# Fitting a helical minibinder to an Aha1-like domain

A protein surface that mixes charged side chains, nonpolar patches and exposed backbone poses a chemical problem. Covering nonpolar atoms is usually favorable, but a polar group that loses its water needs a new partner, and here the two kinds lie side by side. The target is an Activator of Hsp90 ATPase homologue 1/2-like C-terminal domain-containing protein, and the binder is an 85-residue minibinder that meets it with two helices.

Target sequence: MAGRSRAVVSGFCRSPTPTAIESSSPESEARGLVNPTTDTIRLSTEIARPRGDVWAAFADTEARQQWSAPASERLVYDRDDFRTGGSAQYRCGSPEALEFSAAIDYIHVEEEEFAVHTDTVWHGNELLATGMITWSFADVPAGTSVTIVNQVVSFVGGDMIDGSRNGHRIALEQLGAFLTGPGQVGSSTTDGDGRST

Starting binder sequence: MKKKKGQTLEEQMEDAYDLLIYQLEIAFEGFKNGLEFVAKLNKKRPMSKEELLQRIKNQEGVAKEKIEEAFEMFEENIKEIIEEN

Predicted complex (target, then binder):
């Protein structure tokens, strides 16, 4: 069994373990800003429910709070104006501290089709990452295909991006379970290179 | 769960218990939120009694799985505590 990452980050704020965050260039850090690490994360899953039901679980703020955070963590929206041109703020992390904060700008929300939004994450006053995230919902024979694409910029090295990928994977799995119950027809979350994770 | 340096056996067991309680509270809050979601969905798109009951049962299953995972983690933590003392 591979060891579990202690830092799990979704498109919603999740803690990378601070001790696991590494700069790619220590000398650049000593001089101020460092070159950010960037990547494109692409994950998809199939959920055995109609697209309207899947969208409802995504669009409902309280449902999203429930399925987006792993069992050991909590995510709380302080505000969520889920519409084109709206914005949101949330906190997440350990249930007793919620040590991460984040801001979202909703660039475009197309009901039952897709949502494009930013997601910028801090730990205290420290900027960790920002990304442009697209959620897509498409009819397939067995239900709905849900795809996340996150064009992410990390200011704290590649471990943050790995954490974000893992967090997105967990969130997609939990969205599926939220809608269909545990142990439903095996959806595999597919990495952007087409490999099952 | 992390072991802190200098903790007594009692303090380690108390930390394990506290973590278990937090995880159970999250699972029950999640169950409540899941039931509220099913109710909202039914208000917007009324479903048959059979479908409504099945969706409620799905939420119950998710909550039970999270509760089982919380106790499994507790048992693993206790085994580690015992082996270190």
């Amino acid at each position: 069994m591979a060891g579990r990452s202690r830092a799990v980050v979704s498109g919603f704020c999740r803690s990378p373990t601070p001790t696991a965050i590494e700069s790619s260039s220590p000398e650049s850090e000593a001089r101020g800003l460092v070159n950010p690490t960037t990547d494109t994360i692409r994950l998809s899953t199939e959920i055995a429910r109609p697209r309207g039901d899947v969208w409802a679980a995504f669009a409902d703020t309280e449902a999203r709070q429930q399925w987006s955070a792993p069992a050991s963590e909590r995510l709380v929206y302080d505000r969520d104006d889920f519409r084109t041109g709206g914005s949101a703020q949330y906190r997440c992390g350990s249930p007793e501290a919620l040590e991460f904060s984040a801001a979202i700008d909703y660039i475009h929300v197309e009901e039952e089709e897709f949502a494009v939004h930013t997601d910028t994450v801090w730990h205290g006053n420290e900027l960790l990452a920002t990304g442009m995230i697209t959620w897509s919902f498409a009819d397939v024979p067995a239900g709905t295909s849900v795809t996340i694409v996150n064009q992410v910029v990390s200011f704290v090295g590649g471990d943050m991006i790995d954490g974000s990928r893992n967090g997105h994977r967990i969130a997609l799995e939990q969205l599926g379970a939220f809608l269909t119950g545990p142990g439903q027809v095996g959806s595999s979350t597919t990495d952007g290179d087409g490999r099952s994770t | 769960m992390k072991k802190k340096k200098g903790q007594t056996l009692e303090e380690q067991m108390e930390d394990a218990y506290d973590l278990l309680i937090y995880q159970l509270e999250i699972a029950f809050e999640g169950f409540k939120n899941g039931l509220e979601f099913v109710a909202k969905l039914n208000k917007k798109r009324p479903m048959s009694k059979e479908e409504l009951l099945q969706r409620i049962k799905n939420q119950e299953g998710v909550a039970k799985e999270k509760i089982e995972e919380a106790f499994e983690m507790f048992e693993e933590n206790i085994k580690e505590i015992i082996e270190e003392n």

All structures and binding changes described here are computational predictions, not experimental observations.

Each design makes one edit to the template, meaning the best binder so far. An edit is carried forward only if it improves predicted binding.

## Polar edges of the two helices

The first design makes the edit G30→E in helix 1, where the glycine only grazes the target's Q66. The modeled complex suggests that binding is essentially unchanged from the template.

The glutamate rests against Q66, while the binder's F37 trades contact with target L179 for target D60. Added contact need not bring a net gain, and G30 stays.

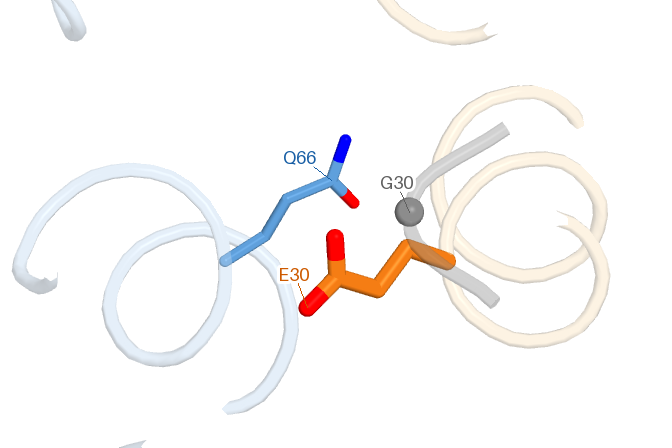
The G30→E edit beside target Q66, with the old side chain in gray, the new one in orange and the target's residues in blue. In every panel, a dashed line is a polar contact in that particular model; the description keeps to bonds found in a majority of the models.

In helix 2, E69→Q removes the charge from a residue with no steady target contact. Applied to this binder, the edit is predicted to be neutral for binding.

The glutamine just brushes target A71, probably too lightly for the difference between acid and amide to matter. The template keeps E69.

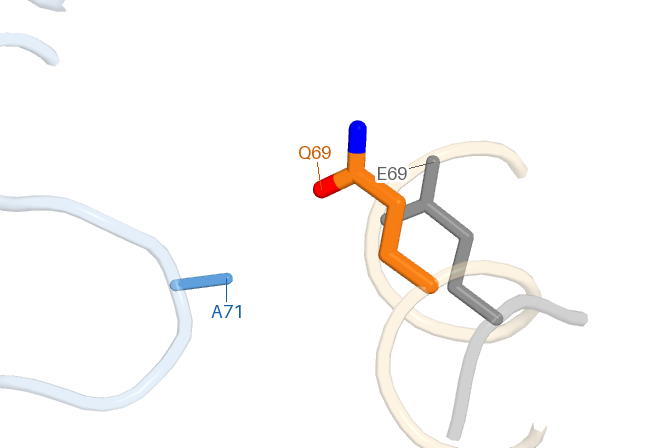
The E69→Q edit with target A71.

## Around the target's helices

N58→I changes a helix 2 asparagine that lies against target T180 and G181 and hydrogen-bonds to the T180 backbone. Of the two, the template and this variant, the better predicted binder is the variant, by a wide margin.

Isoleucine gives up the hydrogen bond but keeps both neighbors and also reaches target L179. Covering nonpolar surface at the end of this target helix is probably worth more than a hydrogen bond that water can also supply. I58 enters the template.

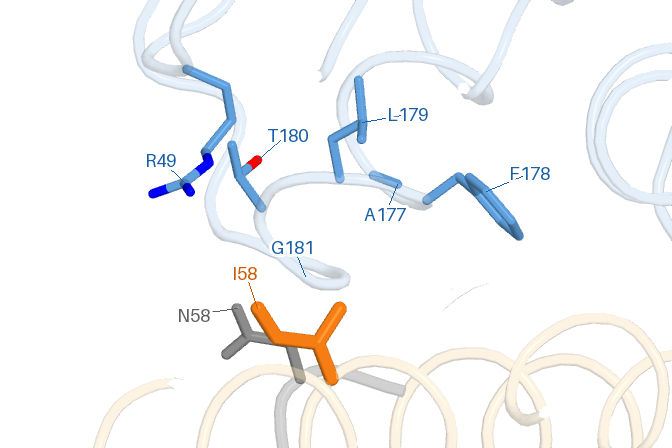
The N58→I edit with target R49 and the stretch from A177 to G181.

L41→F places an aromatic ring in helix 1, where leucine sits against target D53. The model suggests that this edit loosens binding relative to the template.

The ring touches both D53 and target A56, but binder F37 loses target L179, and binder Y22 loses its hydrogen bonds to target R74 and the P95 backbone. The extra bulk may shift helix 1 enough to disturb distant contacts. L41 remains.

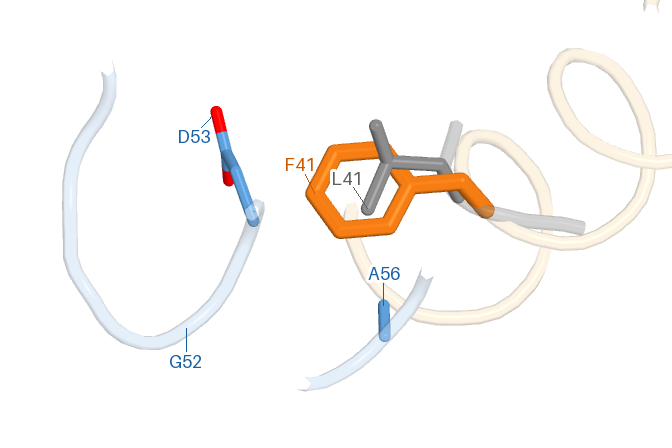
The L41→F edit with target G52, D53 and A56.

## Along the binder's helical faces

I26→L rearranges the branching of a helix 1 side chain that leans on target R74 and P95. The edit is predicted to have little effect on binding.

Leucine meets the same partners, which suggests that either shape serves at this size. With no gain, the template retains I26.

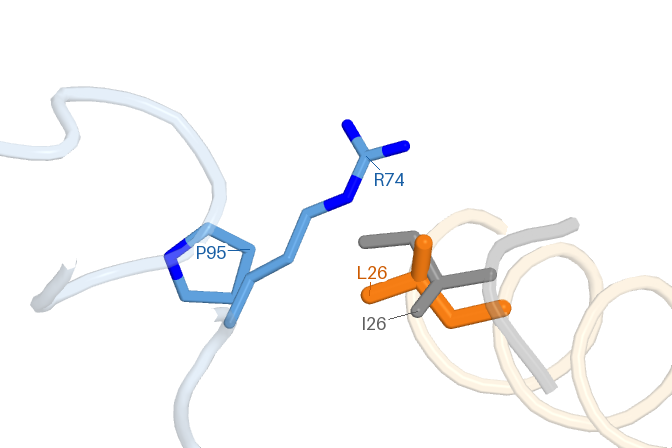
The I26→L edit with target R74 and P95.

E76→F replaces a glutamate far along helix 2 that has no lasting contact with the target. Between the template and the variant, neither is predicted to be the better binder.

Phenylalanine finds no steady partner either. A hydrophobic side chain presumably adds little when it has nothing to cover, so E76 stays.

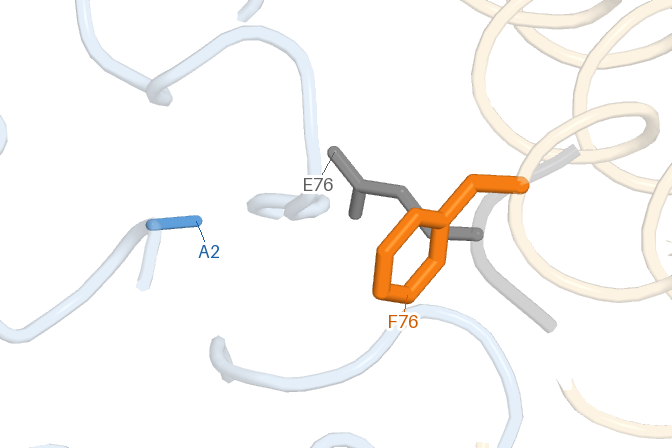
The E76→F edit with target A2.

G34→F adds a large side chain to helix 1, at a glycine in faint contact with target F178. Modeling suggests that binding becomes much looser than with the template.

The variant cannot be placed reliably on the target, so there are no contacts to interpret. One plausible explanation is that the helix passes too close to F178 to leave room for a ring. G34 is kept.

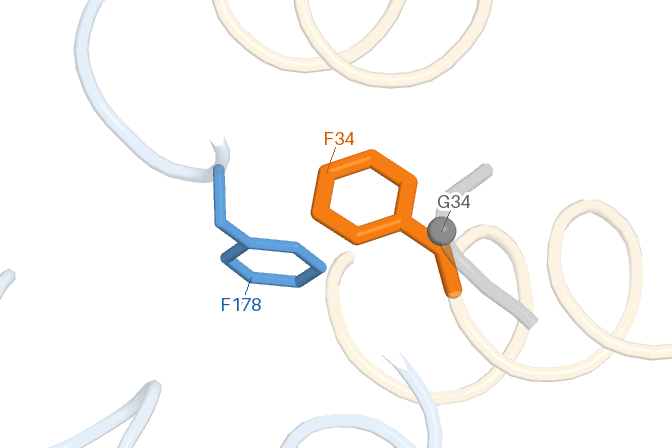
The G34→F edit with target F178.

## The target's loops and nearby backbone

I26→V removes one carbon from the binder isoleucine that contacts target R74 and P95. In this binder, the edit is predicted to be detrimental to binding.

Valine loses P95 and scarcely reaches R74, although binder M73 gains contact with target S72. Since leucine is tolerated here, reach seems to matter more than branching. I26 again stays.

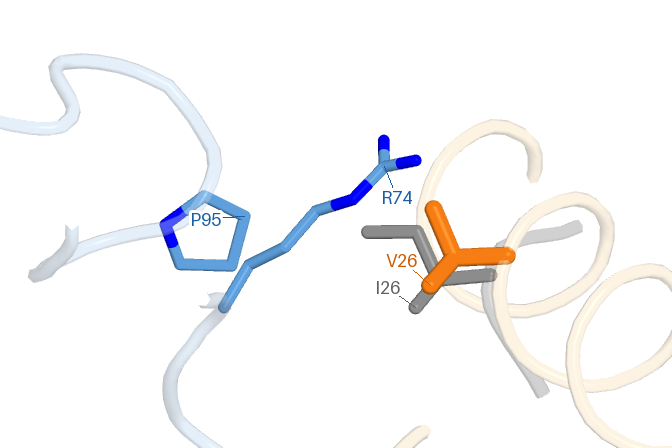
The I26→V edit with target R74 and P95.

K66→R exchanges one positive side chain for another in helix 2, where the lysine hydrogen-bonds to the backbone of the target's Q66. Of the template and the variant, the variant is expected to bind better.

Arginine keeps that bond, adds hydrogen bonds to the backbone of target A69 and P70, and lies against target A71. Binder E69 and M73 also settle against target A71 and S72, respectively. The broad guanidinium group can likely serve a run of backbone carbonyls that lysine's amine cannot span. R66 joins I58 in the template.

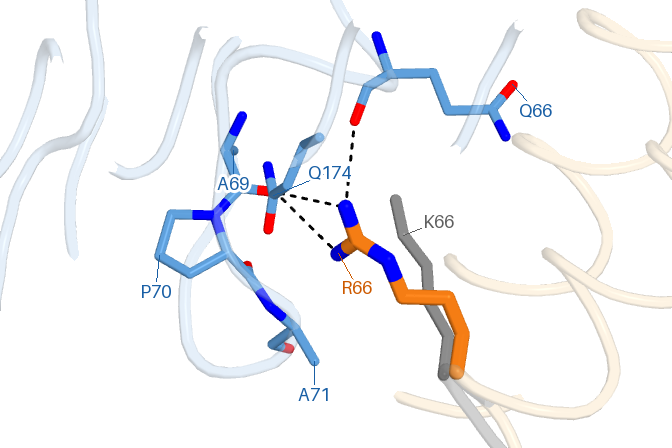
The K66→R edit with target Q66, A69, P70, A71 and Q174.

Q59→N shortens a helix 2 glutamine that rests on target F178 and hydrogen-bonds to its backbone. The modeled complex points to far weaker binding than the template's.

Asparagine holds no steady contact with the target. Binder R66 also loses its bond to target A69, and binder E69 leaves target A71, while target R49 gains a salt bridge with binder E51 but comes near the like charge of binder R45. The amide is chemically the same, so the likely fault is that it now falls short of the backbone. Q59 remains.

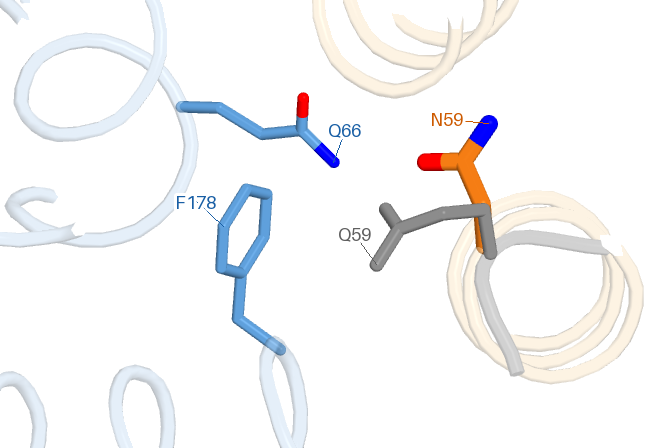
The Q59→N edit with target Q66 and F178.

## Opposite ends of the interface

L19→M alters a leucine early in helix 1 that lightly touches target E96. The edit is predicted to harm binding.

Methionine makes no lasting contact, and the hydrogen bond from binder Y22 to target R74 disappears, as does the contact of binder E69 with target A71. Leucine may help seat this end of the helix, though its slim contact does not really explain the result. L19 is kept.

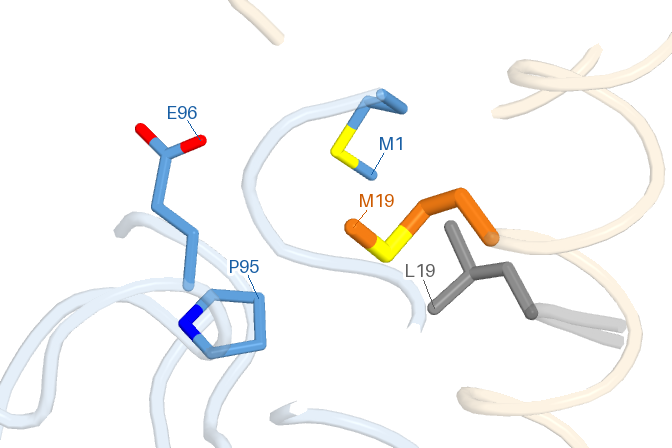
The L19→M edit with target M1, P95 and E96.

I58→K puts a positive charge where the binder's isoleucine covers target L179, T180 and G181. Of the two, the template is by far the better predicted binder.

No dependable bound arrangement emerges for the variant. A reasonable inference is that lysine's charge is costly to bury on this patch, and the nearby target R49 may repel it. I58 stays.

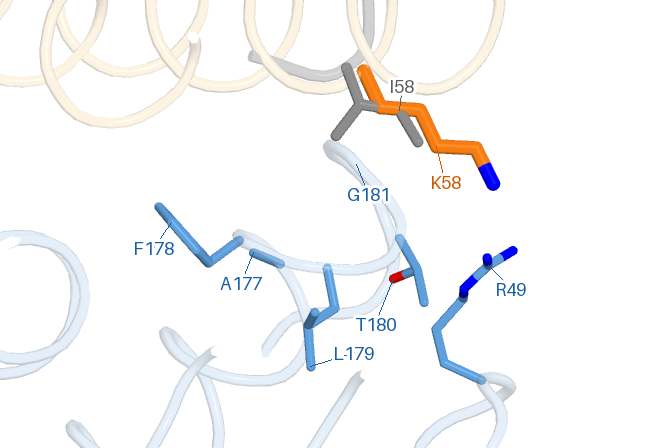
The I58→K edit with target R49 and the stretch from A177 to G181.

Y22→E replaces a helix 1 tyrosine that sits on target P95 and hydrogen-bonds to both target R74 and the P95 backbone. The model suggests that the edit weakens binding relative to the template.

Glutamate still touches P95, but it loses the hydrogen bonds and brings a negative charge close to target E96. Repulsion probably contributes, and the lost interactions get no replacement. The edit is not carried forward.

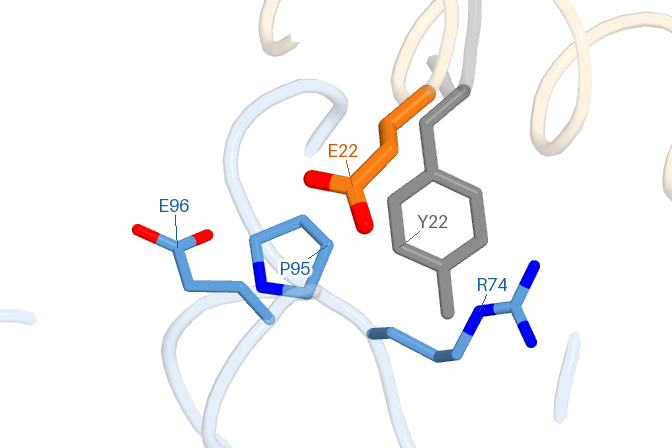
The Y22→E edit with target R74, P95 and E96.

## The patch around target F178 and L179

Q59→F offers an aromatic ring in place of the binder glutamine that contacts target F178 and bonds to its backbone. Applied to this binder, the edit is predicted to be strongly detrimental.

The ring still meets F178 but cannot form the hydrogen bond. Binder I58 loses target L179, binder R66 loses its bond to target Q66, and the salt bridge from binder K44 to target E111 breaks. Together with the asparagine result, this suggests that position 59 needs a donor at glutamine's length. Q59 stays.

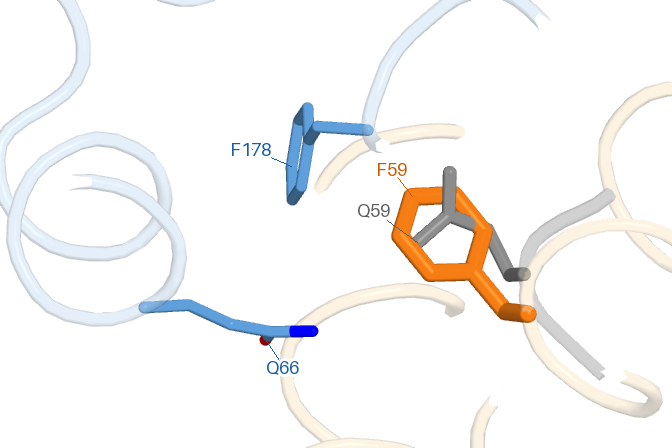
The Q59→F edit with target Q66 and F178.

F37→Y adds a hydroxyl to the helix 1 ring nestled among target A56, A57, D60, A63, F178 and L179. Between template and variant, the prediction heavily favors the template.

Tyrosine hydrogen-bonds to the A57 backbone but loses A56 and L179. Binder Y22 gains contact with target E96 while losing its bond to target R74, and binder L41 and K44 part from target D53 and E111. The pocket seems to accept the hydroxyl only by displacing the ring, with effects along the helix. F37 remains.

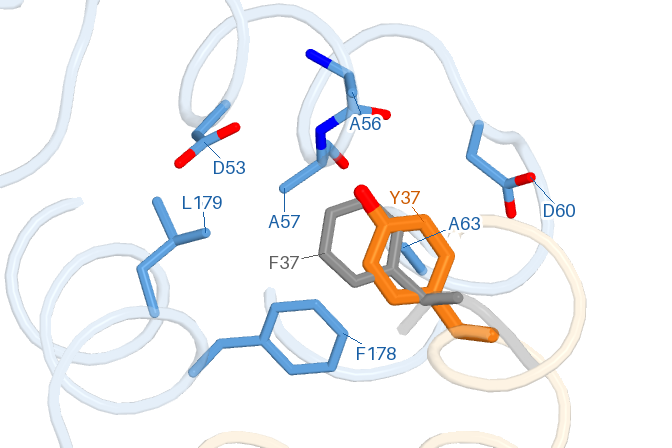
The F37→Y edit with target D53, A56, A57, D60, A63, F178 and L179.

I58→N restores the starting residue where isoleucine meets target L179, T180 and G181, now with R66 in the binder. The modeled complex suggests a large loss of binding.

Asparagine recovers its bond to the T180 backbone and lets go of L179, while binder V62 picks up target A177. Nonpolar contact again appears to outweigh the hydrogen bond, whether binder position 66 holds lysine or arginine. I58 is retained.

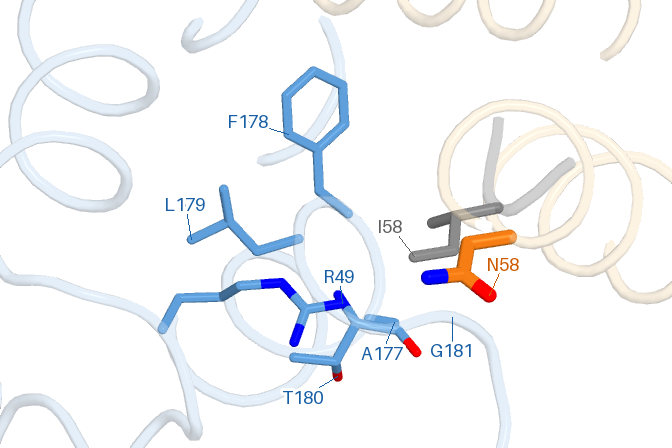
The I58→N edit with target R49 and the stretch from A177 to G181.

F37→E substitutes an acid for the binder ring surrounded by target A56, A57, D60, A63, F178 and L179. This edit is predicted to be very damaging to binding.

The model gives no trustworthy placement for the variant. Glutamate would probably leave the largely nonpolar pocket underfilled while bringing its charge near target D60 and E62. The template keeps F37.

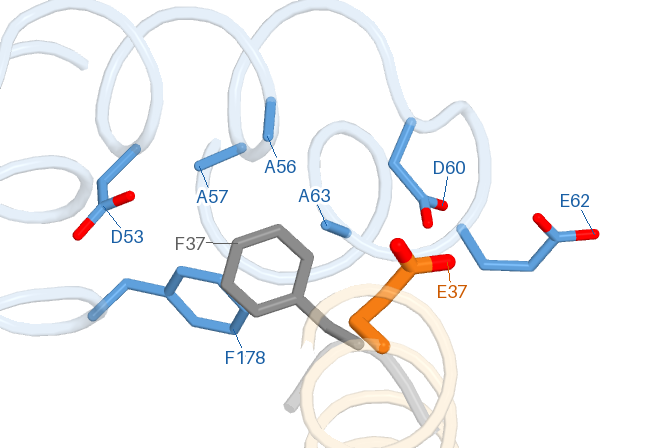
The F37→E variant laid onto the template's pose, with target D53, A56, A57, D60, E62, A63 and F178.

## The loop at target P95 and E96

Y22→L puts an aliphatic side chain in place of the binder tyrosine that lies on target P95 and hydrogen-bonds to its backbone and to target R74. Of the two, the better predicted binder is the variant.

Leucine forgoes those bonds and fits against target P95 and E96. Binder L19 now reaches P95 too, and binder M73 gains target A71. Glutamate also lacks the bonds yet fares worse, so the benefit likely comes from a compact, uncharged side chain that lets the helix settle against the loop. L22 enters the template.

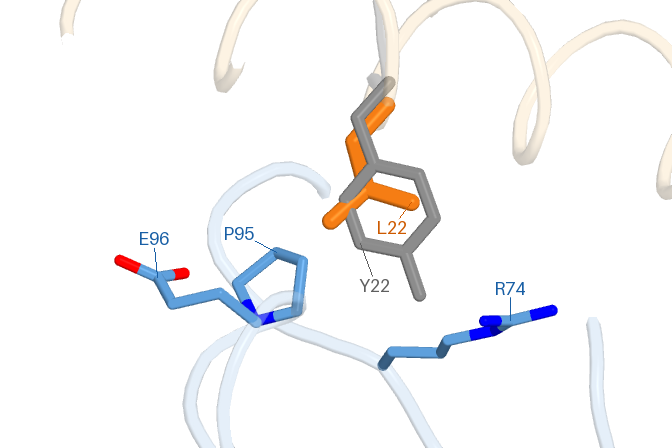
The Y22→L edit with target R74, P95 and E96.

## The whole interface

The best design overall carries Y22→L, N58→I and K66→R. It is predicted to bind far better than the starting binder, and its interface is modeled with confidence.

Final binder sequence: MKKKKGQTLEEQMEDAYDLLILQLEIAFEGFKNGLEFVAKLNKKRPMSKEELLQRIKIQEGVAKERIEEAFEMFEENIKEIIEEN

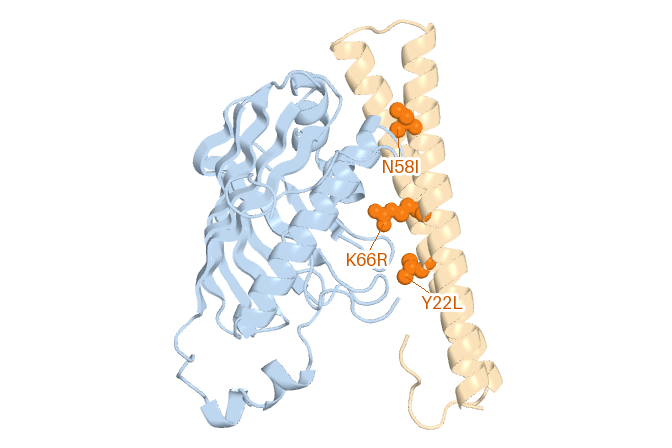
The whole final complex, with the target in pale blue, the binder in pale orange and the side chains that differ from the start as orange spheres.

The predictions favor closely fitted nonpolar side chains on the binder: phenylalanine at 37 in the pocket between the target's helices, isoleucine at 58 against target L179, and leucine at 22 with isoleucine or leucine at 26 over target P95. They also favor donors long enough to reach exposed target backbone, namely glutamine at 59 for target F178 and arginine at 66 for target Q66, A69 and P70. Around these positions, binder E29, K40, K44 and R55 form modeled salt bridges with target R74, D60, E111 and D53, respectively, though no edit tests them directly.

The predictions argue against charge at binder positions 37 and 58, an acid at 22, a hydroxyl on the ring at 37, and phenylalanine at 34, 41 or 59. They also disfavor shorter side chains at 26 and 59, asparagine at 58 and methionine at 19, while the edits tried at 30, 69 and 76 make little difference. In these models, a hydrogen bond is most worth having when it leaves the neighboring nonpolar contacts intact.